The target was the transcription elongation factor SPT4 of Macaca fascicularis, a small protein that partners SPT5. Its site was a largely helical surface, rich in acidic side chains and bordered by loops, and the binder was an antibody Fv.

Target sequence: ALETVPKDLRHLRACLLCSLVKTIDQFEYDGCDNCDAYLQMKGNREMVYDCTSSSFDGIIAMMSPEDSWVSKWQRVSNFKPGVYAVSVTGRLPQGIVRELKSRGVAYKSRDTAIKT

Starting Fv: VH: EVQLLESGGGLVQPGGSLRLSCAASGFTFSSYGMSWVRQAPGKGLEWVSSISQYSGYTYYADSVKGRFTISRDNSKNTLYLQMNSLRAEDTAVYYCARKAGRGSGSGGALDVWGQGTTVTVSS VL: QAVLTQPASLSASPGASASLTCTLRSGFDVRYYTIYWYQQKPGSPPQYLLRYFSDSNKQQGSGVPSRFSGSKDASANAGILLISGLQSEDEADYYCMILDERHRVFGGGTKLTVL

Predicted structure:
Amino acid sequence: ALETVPKDLRHLRACLLCSLVKTIDQFEYDGCDNCDAYLQMKGNREMVYDCTSSSFDGIIAMMSPEDSWVSKWQRVSNFKPGVYAVSVTGRLPQGIVRELKSRGVAYKSRDTAIKT
Amino acid sequence: EVQLLESGGGLVQPGGSLRLSCAASGFTFSSYGMSWVRQAPGKGLEWVSSISQYSGYTYYADSVKGRFTISRDNSKNTLYLQMNSLRAEDTAVYYCARKAGRGSGSGGALDVWGQGTTVTVSS
Amino acid sequence: QAVLTQPASLSASPGASASLTCTLRSGFDVRYYTIYWYQQKPGSPPQYLLRYFSDSNKQQGSGVPSRFSGSKDASANAGILLISGLQSEDEADYYCMILDERHRVFGGGTKLTVL
Repeated sequence: ALETVPKDLRHLRACLLCSLVKTIDQFEYDGCDNCDAYLQMKGNREMVYDCTSSSFDGIIAMMSPEDSWVSKWQRVSNFKPGVYAVSVTGRLPQGIVRELKSRGVAYKSRDTAIKT
Repeated sequence: EVQLLESGGGLVQPGGSLRLSCAASGFTFSSYGMSWVRQAPGKGLEWVSSISQYSGYTYYADSVKGRFTISRDNSKNTLYLQMNSLRAEDTAVYYCARKAGRGSGSGGALDVWGQGTTVTVSS
Repeated sequence: QAVLTQPASLSASPGASASLTCTLRSGFDVRYYTIYWYQQKPGSPPQYLLRYFSDSNKQQGSGVPSRFSGSKDASANAGILLISGLQSEDEADYYCMILDERHRVFGGGTKLTVL
């Protein structure tokens, strides 16, 4: 029983819109820290699978200087603190991209074919 | 006044085919994912199939995969279930159900159900 | 391959409370799943009641009385539907559901009798 712990719960996924990396259950619990107003994954595991990818490269820890009014004024970071992927393979479904566009949210695929 | 109305049920012999339809009204059909859920006489609910409004991808229960095809026509506000190679165990009331909308707070619930259409597979 | 197990029947008196359990198969952890609940009266389609993930992540369906509530018993690996102040109209079949990736999985249902 304990040897069959479901591994999908430890599967890290990256948000297709902002690249934030969390587990499936963390995305279902809180949604995406940056994007939930638009993607609305909270409480909806099906949307977690639609809006995140298990295929990503690169890990960057991001810590905002949250007490600096200059940094906030200059818009140095609009993203919440967390772990982010450098590149995320996959694209948001077309229907979601259309909804984002209608709300004025820019979407650019995080799937960079970056030359090495 | 959100409504779902199923049709196309009936009596069919094993190995036969039927196409179920579900007419939707009172909401923007293209904005919602849809499901088929069935209930055999005196039994519980069994999810059959779903179709995503975002990707158009379709998903099937193992018991119907390869035999049933879900589809939708957004211009007609209609959901379909093509059922081929029918078996006695497919006998059930088939419900059309709407997936809850984004922002409703209901997550992945099936928040609107039709009255169902009865499919009987019998020799 | 998630499986939800519900007792087939449960009886309770008017005015009392009923606690309906929905046990998730070993190998799956109820803490990580949203549990959805549906009510079905004879001759009618099911109706969505509520969902529960945690006290901070739950939702009551439209028009559903507050005497219906969800919770979890992690030690039993189960979702719980609590119906307090039972009324005769609460006599129905109750189904739990989870999302296993893209598949919806229903429990077998509990027939609640109010005596």

All structures and binding outcomes here were computed, and none was measured. Binder residues carry the prefix H: or L: for the heavy or light chain, target residues carry none, and numbering is sequential along each chain. Each step modified the best design so far, the incumbent.

The first step tried H:Y54Q, L:Y32H and L:R102K, and predicted binding dropped steeply. H:Tyr54 had rested against Met47, Pro93, Gly95 and Ile96, with a main-chain hydrogen bond to Gly95. L:Tyr32 had lain against Leu9 and Asp25, while L:Arg102 had engaged Tyr49 and formed a salt bridge with Asp50. The variant could not be placed reliably. Lost aromatic surface was a plausible cause, but no single substitution could be blamed.

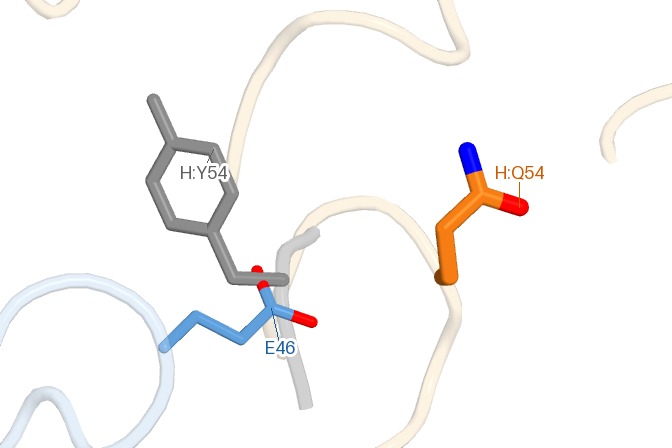
H:Y54Q with Glu46, the old binder overlaid on the new pose; close-ups show the old side chain in gray, the new in orange and target residues in blue. The close-ups each come from a single predicted structure, whose polar contacts are dashed; a bond that most other predictions lack is treated as absent in the text.

With H:R102A, H:G108Q and L:G27Q included, the binder was expected to fall far short of the incumbent. H:Arg102 had hydrogen-bonded to the Tyr38 backbone, leaned on Met47 and paired with Glu99, whereas both glycines had only grazed the target. No dependable pose emerged. Alanine has neither the reach nor the charge of arginine, which may explain the loss, although the glutamines could also have disturbed their loops.

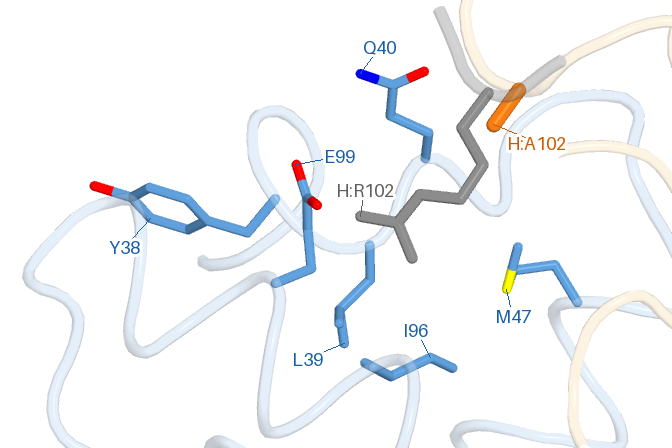
H:R102A with Tyr38, Gln40, Met47 and Glu99.

Relative to the incumbent, L:F28W, L:T34Q and L:F53R seemed to disfavor the modelled complex strongly. L:Thr34 had hydrogen-bonded to Glu28, L:Phe53 had covered Glu28 and Tyr29, and L:Phe28 had scarcely reached Pro6. The new arrangement was too uncertain to interpret. Arginine might seem a natural partner for Glu28, but long polar side chains may have fitted poorly where a short hydroxyl and a nonpolar face had sat.

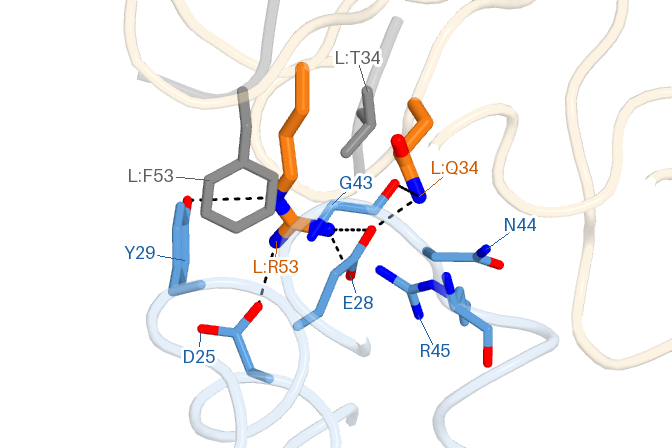
L:F53R and L:T34Q with Asp25, Glu28, Tyr29 and Gly43 to Arg45.

The variant bearing H:Y54H, L:Y32K and L:N57Y was compared with the incumbent, and its predicted binding was judged far worse. It gave up two tyrosine contacts together with L:Asn57, which had hydrogen-bonded to the backbone of Glu28 and Tyr29 and touched Lys42. No credible pose was found, and the three effects could not be separated.

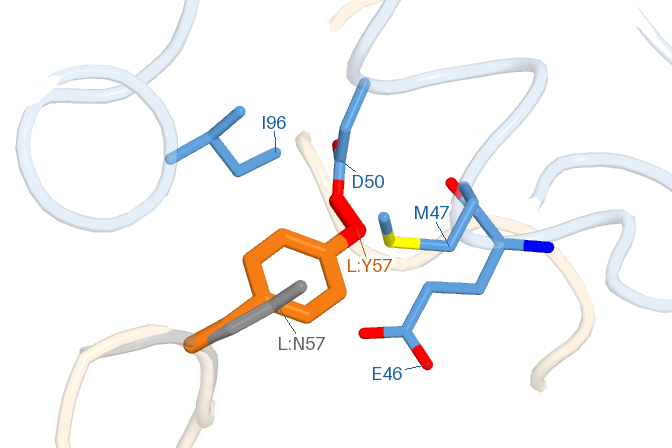
L:N57Y with Glu46, Met47, Asp50 and Ile96, the old binder overlaid on the new pose.

The fifth step tried L:G27T, L:N57E and L:R102L, and computed binding fell sharply. Leucine could not reproduce the salt bridge from L:Arg102 to Asp50, and glutamate put a negative charge where L:Asn57 had approached Glu28. Both changes plausibly suited an acidic surface badly, though no trustworthy structure was available to confirm this.

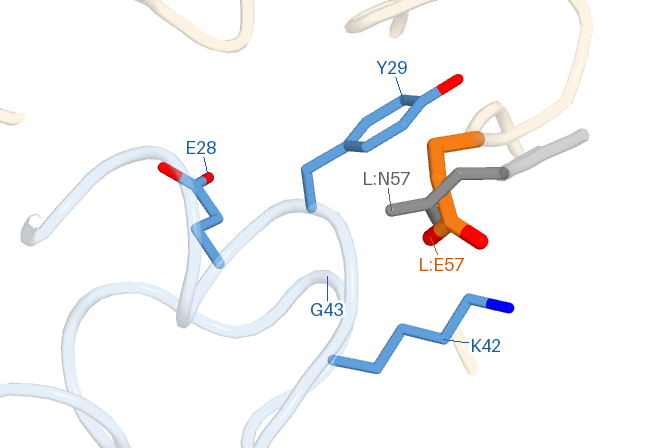
L:N57E with Glu28, Tyr29, Lys42 and Gly43.

Carrying H:Y54H alone, the binder was predicted to underperform the incumbent by a wide margin. Here a single substitution sufficed to leave the pose undefined. Histidine is aromatic but smaller and more polar than tyrosine, so the patch formed by Met47, Pro93, Gly95 and Ile96 appeared to need a broader, more hydrophobic ring.

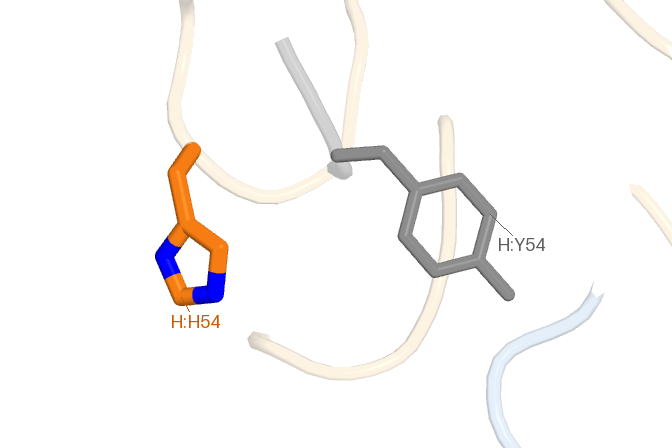
H:Y54H, with the old binder overlaid on the new pose.

Relative to the incumbent, H:G108D seemed to favor complex formation in the model. Glycine had merely brushed Gly43 and Asn44. The aspartate settled against Asn44, Arg45 and Glu46 and hydrogen-bonded to the backbone of the latter two. Exposed amides at the start of a helix are good partners for a carboxylate, and this probably outweighed the nearby negative charges of Glu28 and Glu46. Meanwhile Asn44 exchanged a hydrogen bond with the H:Gly107 backbone for one with H:Lys99, and L:Leu99 gained contact with Glu46. This variant became the incumbent.

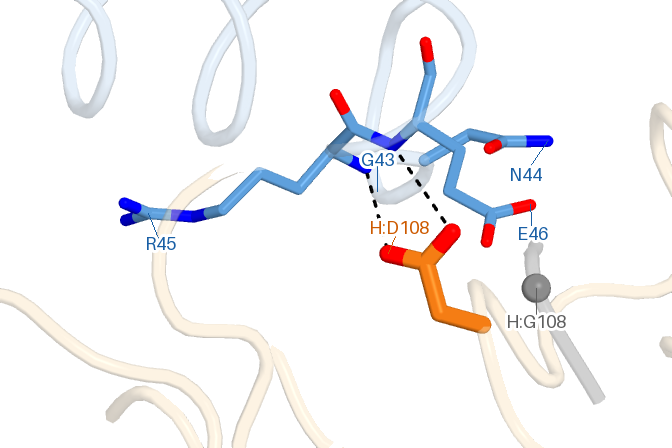
H:G108D with Gly43, Asn44, Arg45 and Glu46.

A variant with H:Y54S, H:R102G and L:Y33F was set against the new incumbent, and its computed binding was judged much weaker. It removed both the ring beside Pro93 and the arginine that paired with Glu99 and by now also held Gln40. No reliable pose remained. These truncations were likelier causes than the loss of a hydroxyl from L:Tyr33, next to Leu9 and Arg45, but none was tested alone.

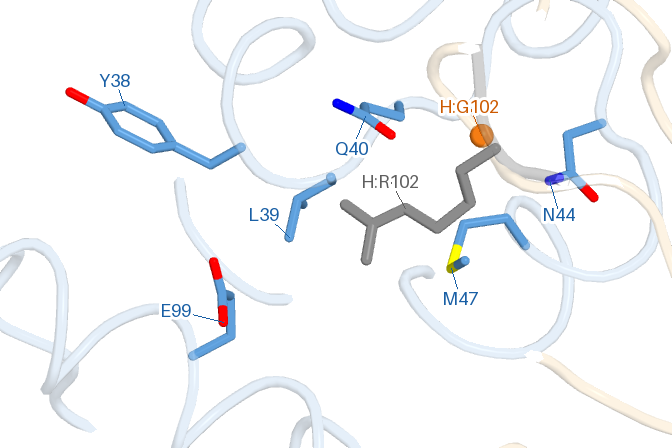
H:R102G with Tyr38, Gln40, Asn44, Met47 and Glu99.

The ninth step tried H:D108H, L:T34Y and L:N57T, and modelled binding dropped heavily. Histidine removed the carboxylate that had gripped the Arg45 and Glu46 backbone, and tyrosine put a bulky ring in place of the small partner of Glu28. Either could have been costly, whereas L:Asn57 had made only glancing contact in this incumbent. The new contacts could not be established.

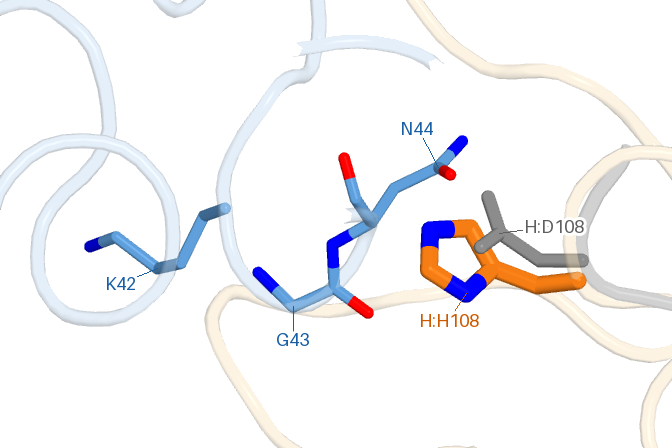
H:D108H with Lys42, Gly43 and Asn44, the old binder overlaid on the new pose.

With L:F28N included, the binder was expected to track the incumbent closely. The phenylalanine had held no lasting contact, and asparagine added a hydrogen bond to Asp8. However, the salt bridge from L:Arg102 to Asp50 disappeared, as did the packing of H:Arg102 against Gln40 and L:Tyr33 against Arg45. Gains and losses may have cancelled, and the substitution was not kept.

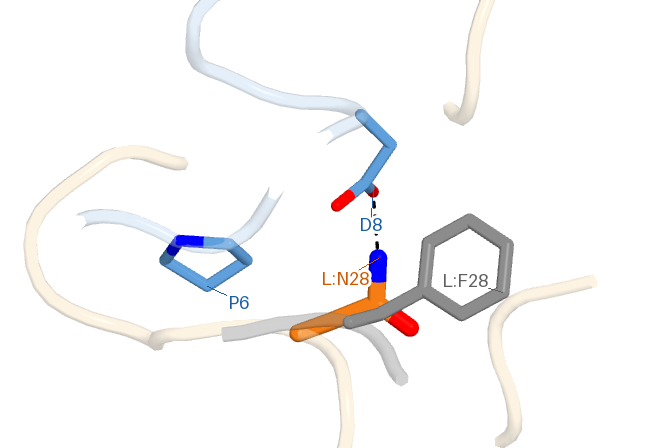
L:F28N with Pro6 and Asp8.

Together, H:K99G, L:D29V and L:Y32F seemed to leave predicted complex formation about where it stood. Glycine surrendered the lysine's salt bridge with Glu46 and hydrogen bond to Asn44. Valine made firmer contact with Pro6, and phenylalanine preserved the contacts with Leu9 and Asp25 and the main-chain hydrogen bond to Arg45. Among other adjustments, L:Glu101 gained a salt bridge with Lys7. The lysine and the tyrosine hydroxyl thus looked dispensable in this combination, perhaps through compensation. The incumbent stayed.

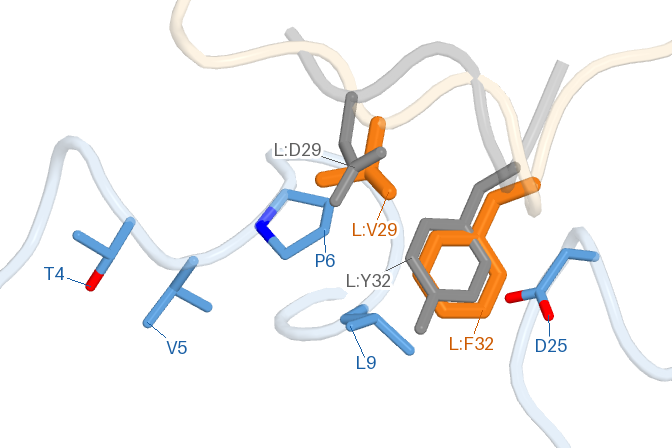
L:Y32F and L:D29V with Thr4, Val5, Pro6, Leu9 and Asp25.

The H:G103P variant was weighed against the incumbent, and its predicted binding was judged worse. Glycine had only skimmed Gln40, and proline found no stable partner. The pose shifted: H:Tyr54 left Gly95 and Ile96 and met Glu99, H:Lys99 lost its bond to Asn44, and H:Tyr57 reached Asp50. Proline restricts the backbone, so the cost probably arose from an altered loop shape.

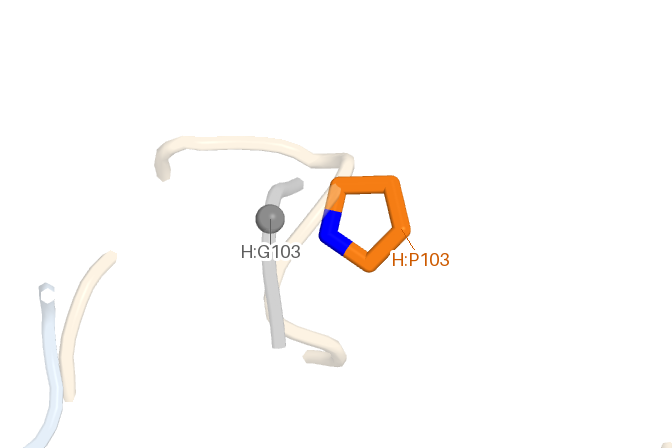
H:G103P, with the old binder overlaid on the new pose.

The thirteenth step tried L:D29W, and predicted binding rose slightly. Aspartate had hardly met Pro6, whereas tryptophan lay along Thr4, Val5 and Pro6 and hydrogen-bonded to the Thr4 backbone. An indole offers a broad face and a hydrogen-bond donor, which seemed to suit this uncharged stretch of loop. The substitution joined H:G108D in the incumbent.

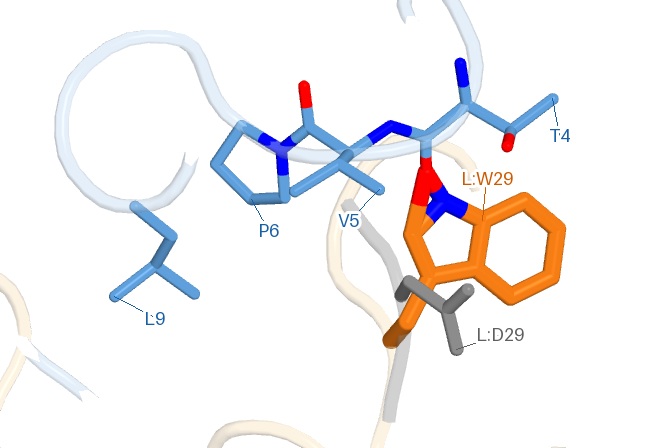
L:D29W with Thr4, Val5, Pro6 and Leu9.

With H:Y57S, L:T34S and L:F53L added, the binder was predicted to outbind the incumbent. L:Ser34 kept the hydrogen bond to Glu28, L:Leu53 still covered Glu28 and Tyr29, and neither H:Tyr57 nor H:Ser57 held a persistent contact. The L:Arg31 backbone gained a hydrogen bond to Tyr29, and H:Asp108 was no longer close to Glu28, though it lost contact with Asn44, as L:Tyr33 did with Leu9. Smaller side chains may have allowed a better fit with less repulsion, but the credit could not be divided. All three were carried forward.

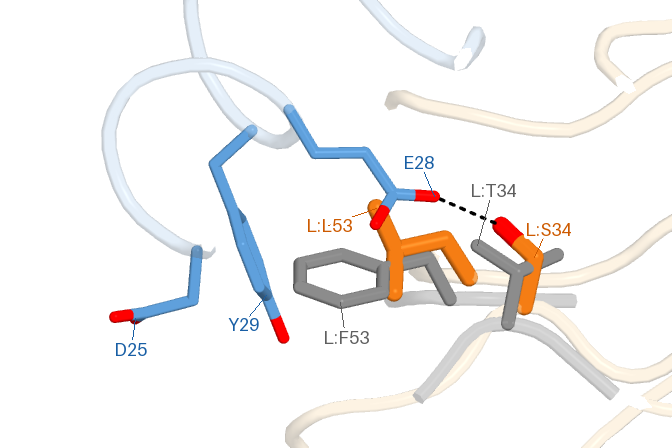
L:F53L and L:T34S with Asp25, Glu28 and Tyr29.

The best design overall therefore combined H:Y57S, H:G108D, L:D29W, L:T34S and L:F53L, and was predicted to bind far better than the starting Fv. Its interface was modelled with moderate confidence, and L:Trp29 was not among its principal contacts, leaving that residue's lasting role uncertain.

Final Fv: VH: EVQLLESGGGLVQPGGSLRLSCAASGFTFSSYGMSWVRQAPGKGLEWVSSISQYSGSTYYADSVKGRFTISRDNSKNTLYLQMNSLRAEDTAVYYCARKAGRGSGSGDALDVWGQGTTVTVSS VL: QAVLTQPASLSASPGASASLTCTLRSGFWVRYYSIYWYQQKPGSPPQYLLRYLSDSNKQQGSGVPSRFSGSKDASANAGILLISGLQSEDEADYYCMILDERHRVFGGGTKLTVL

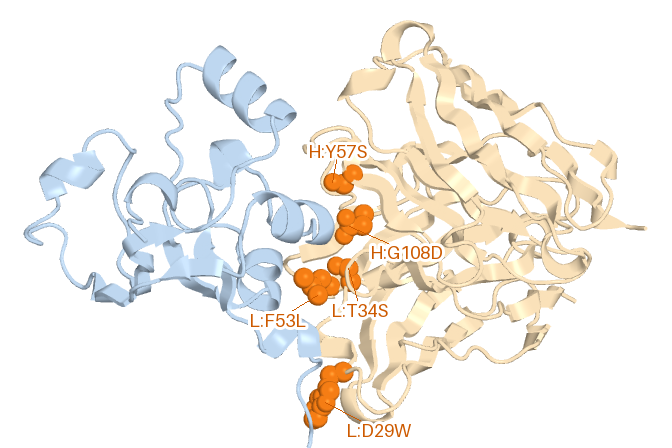
The final complex, with the target in pale blue, the binder in pale orange and side chains that differ from the start as orange spheres.

The predictions most directly favored a tyrosine at H:54 against Met47 and the Pro93 to Ile96 patch, an aspartate at H:108 for the Arg45 and Glu46 backbone, and glycine over proline at H:103. Tryptophan at L:29 offered a small benefit. Evidence from combined substitutions supported arginines at H:102 and L:102 for Glu99 and Asp50, tyrosine or phenylalanine at L:32 beside Leu9, a small hydroxyl at L:34 for Glu28, and a nonpolar side chain at L:53 against Tyr29. The models disfavored smaller polar residues at H:54, along with combinations that removed those arginines or brought long or bulky polar side chains to Glu28 and Tyr29.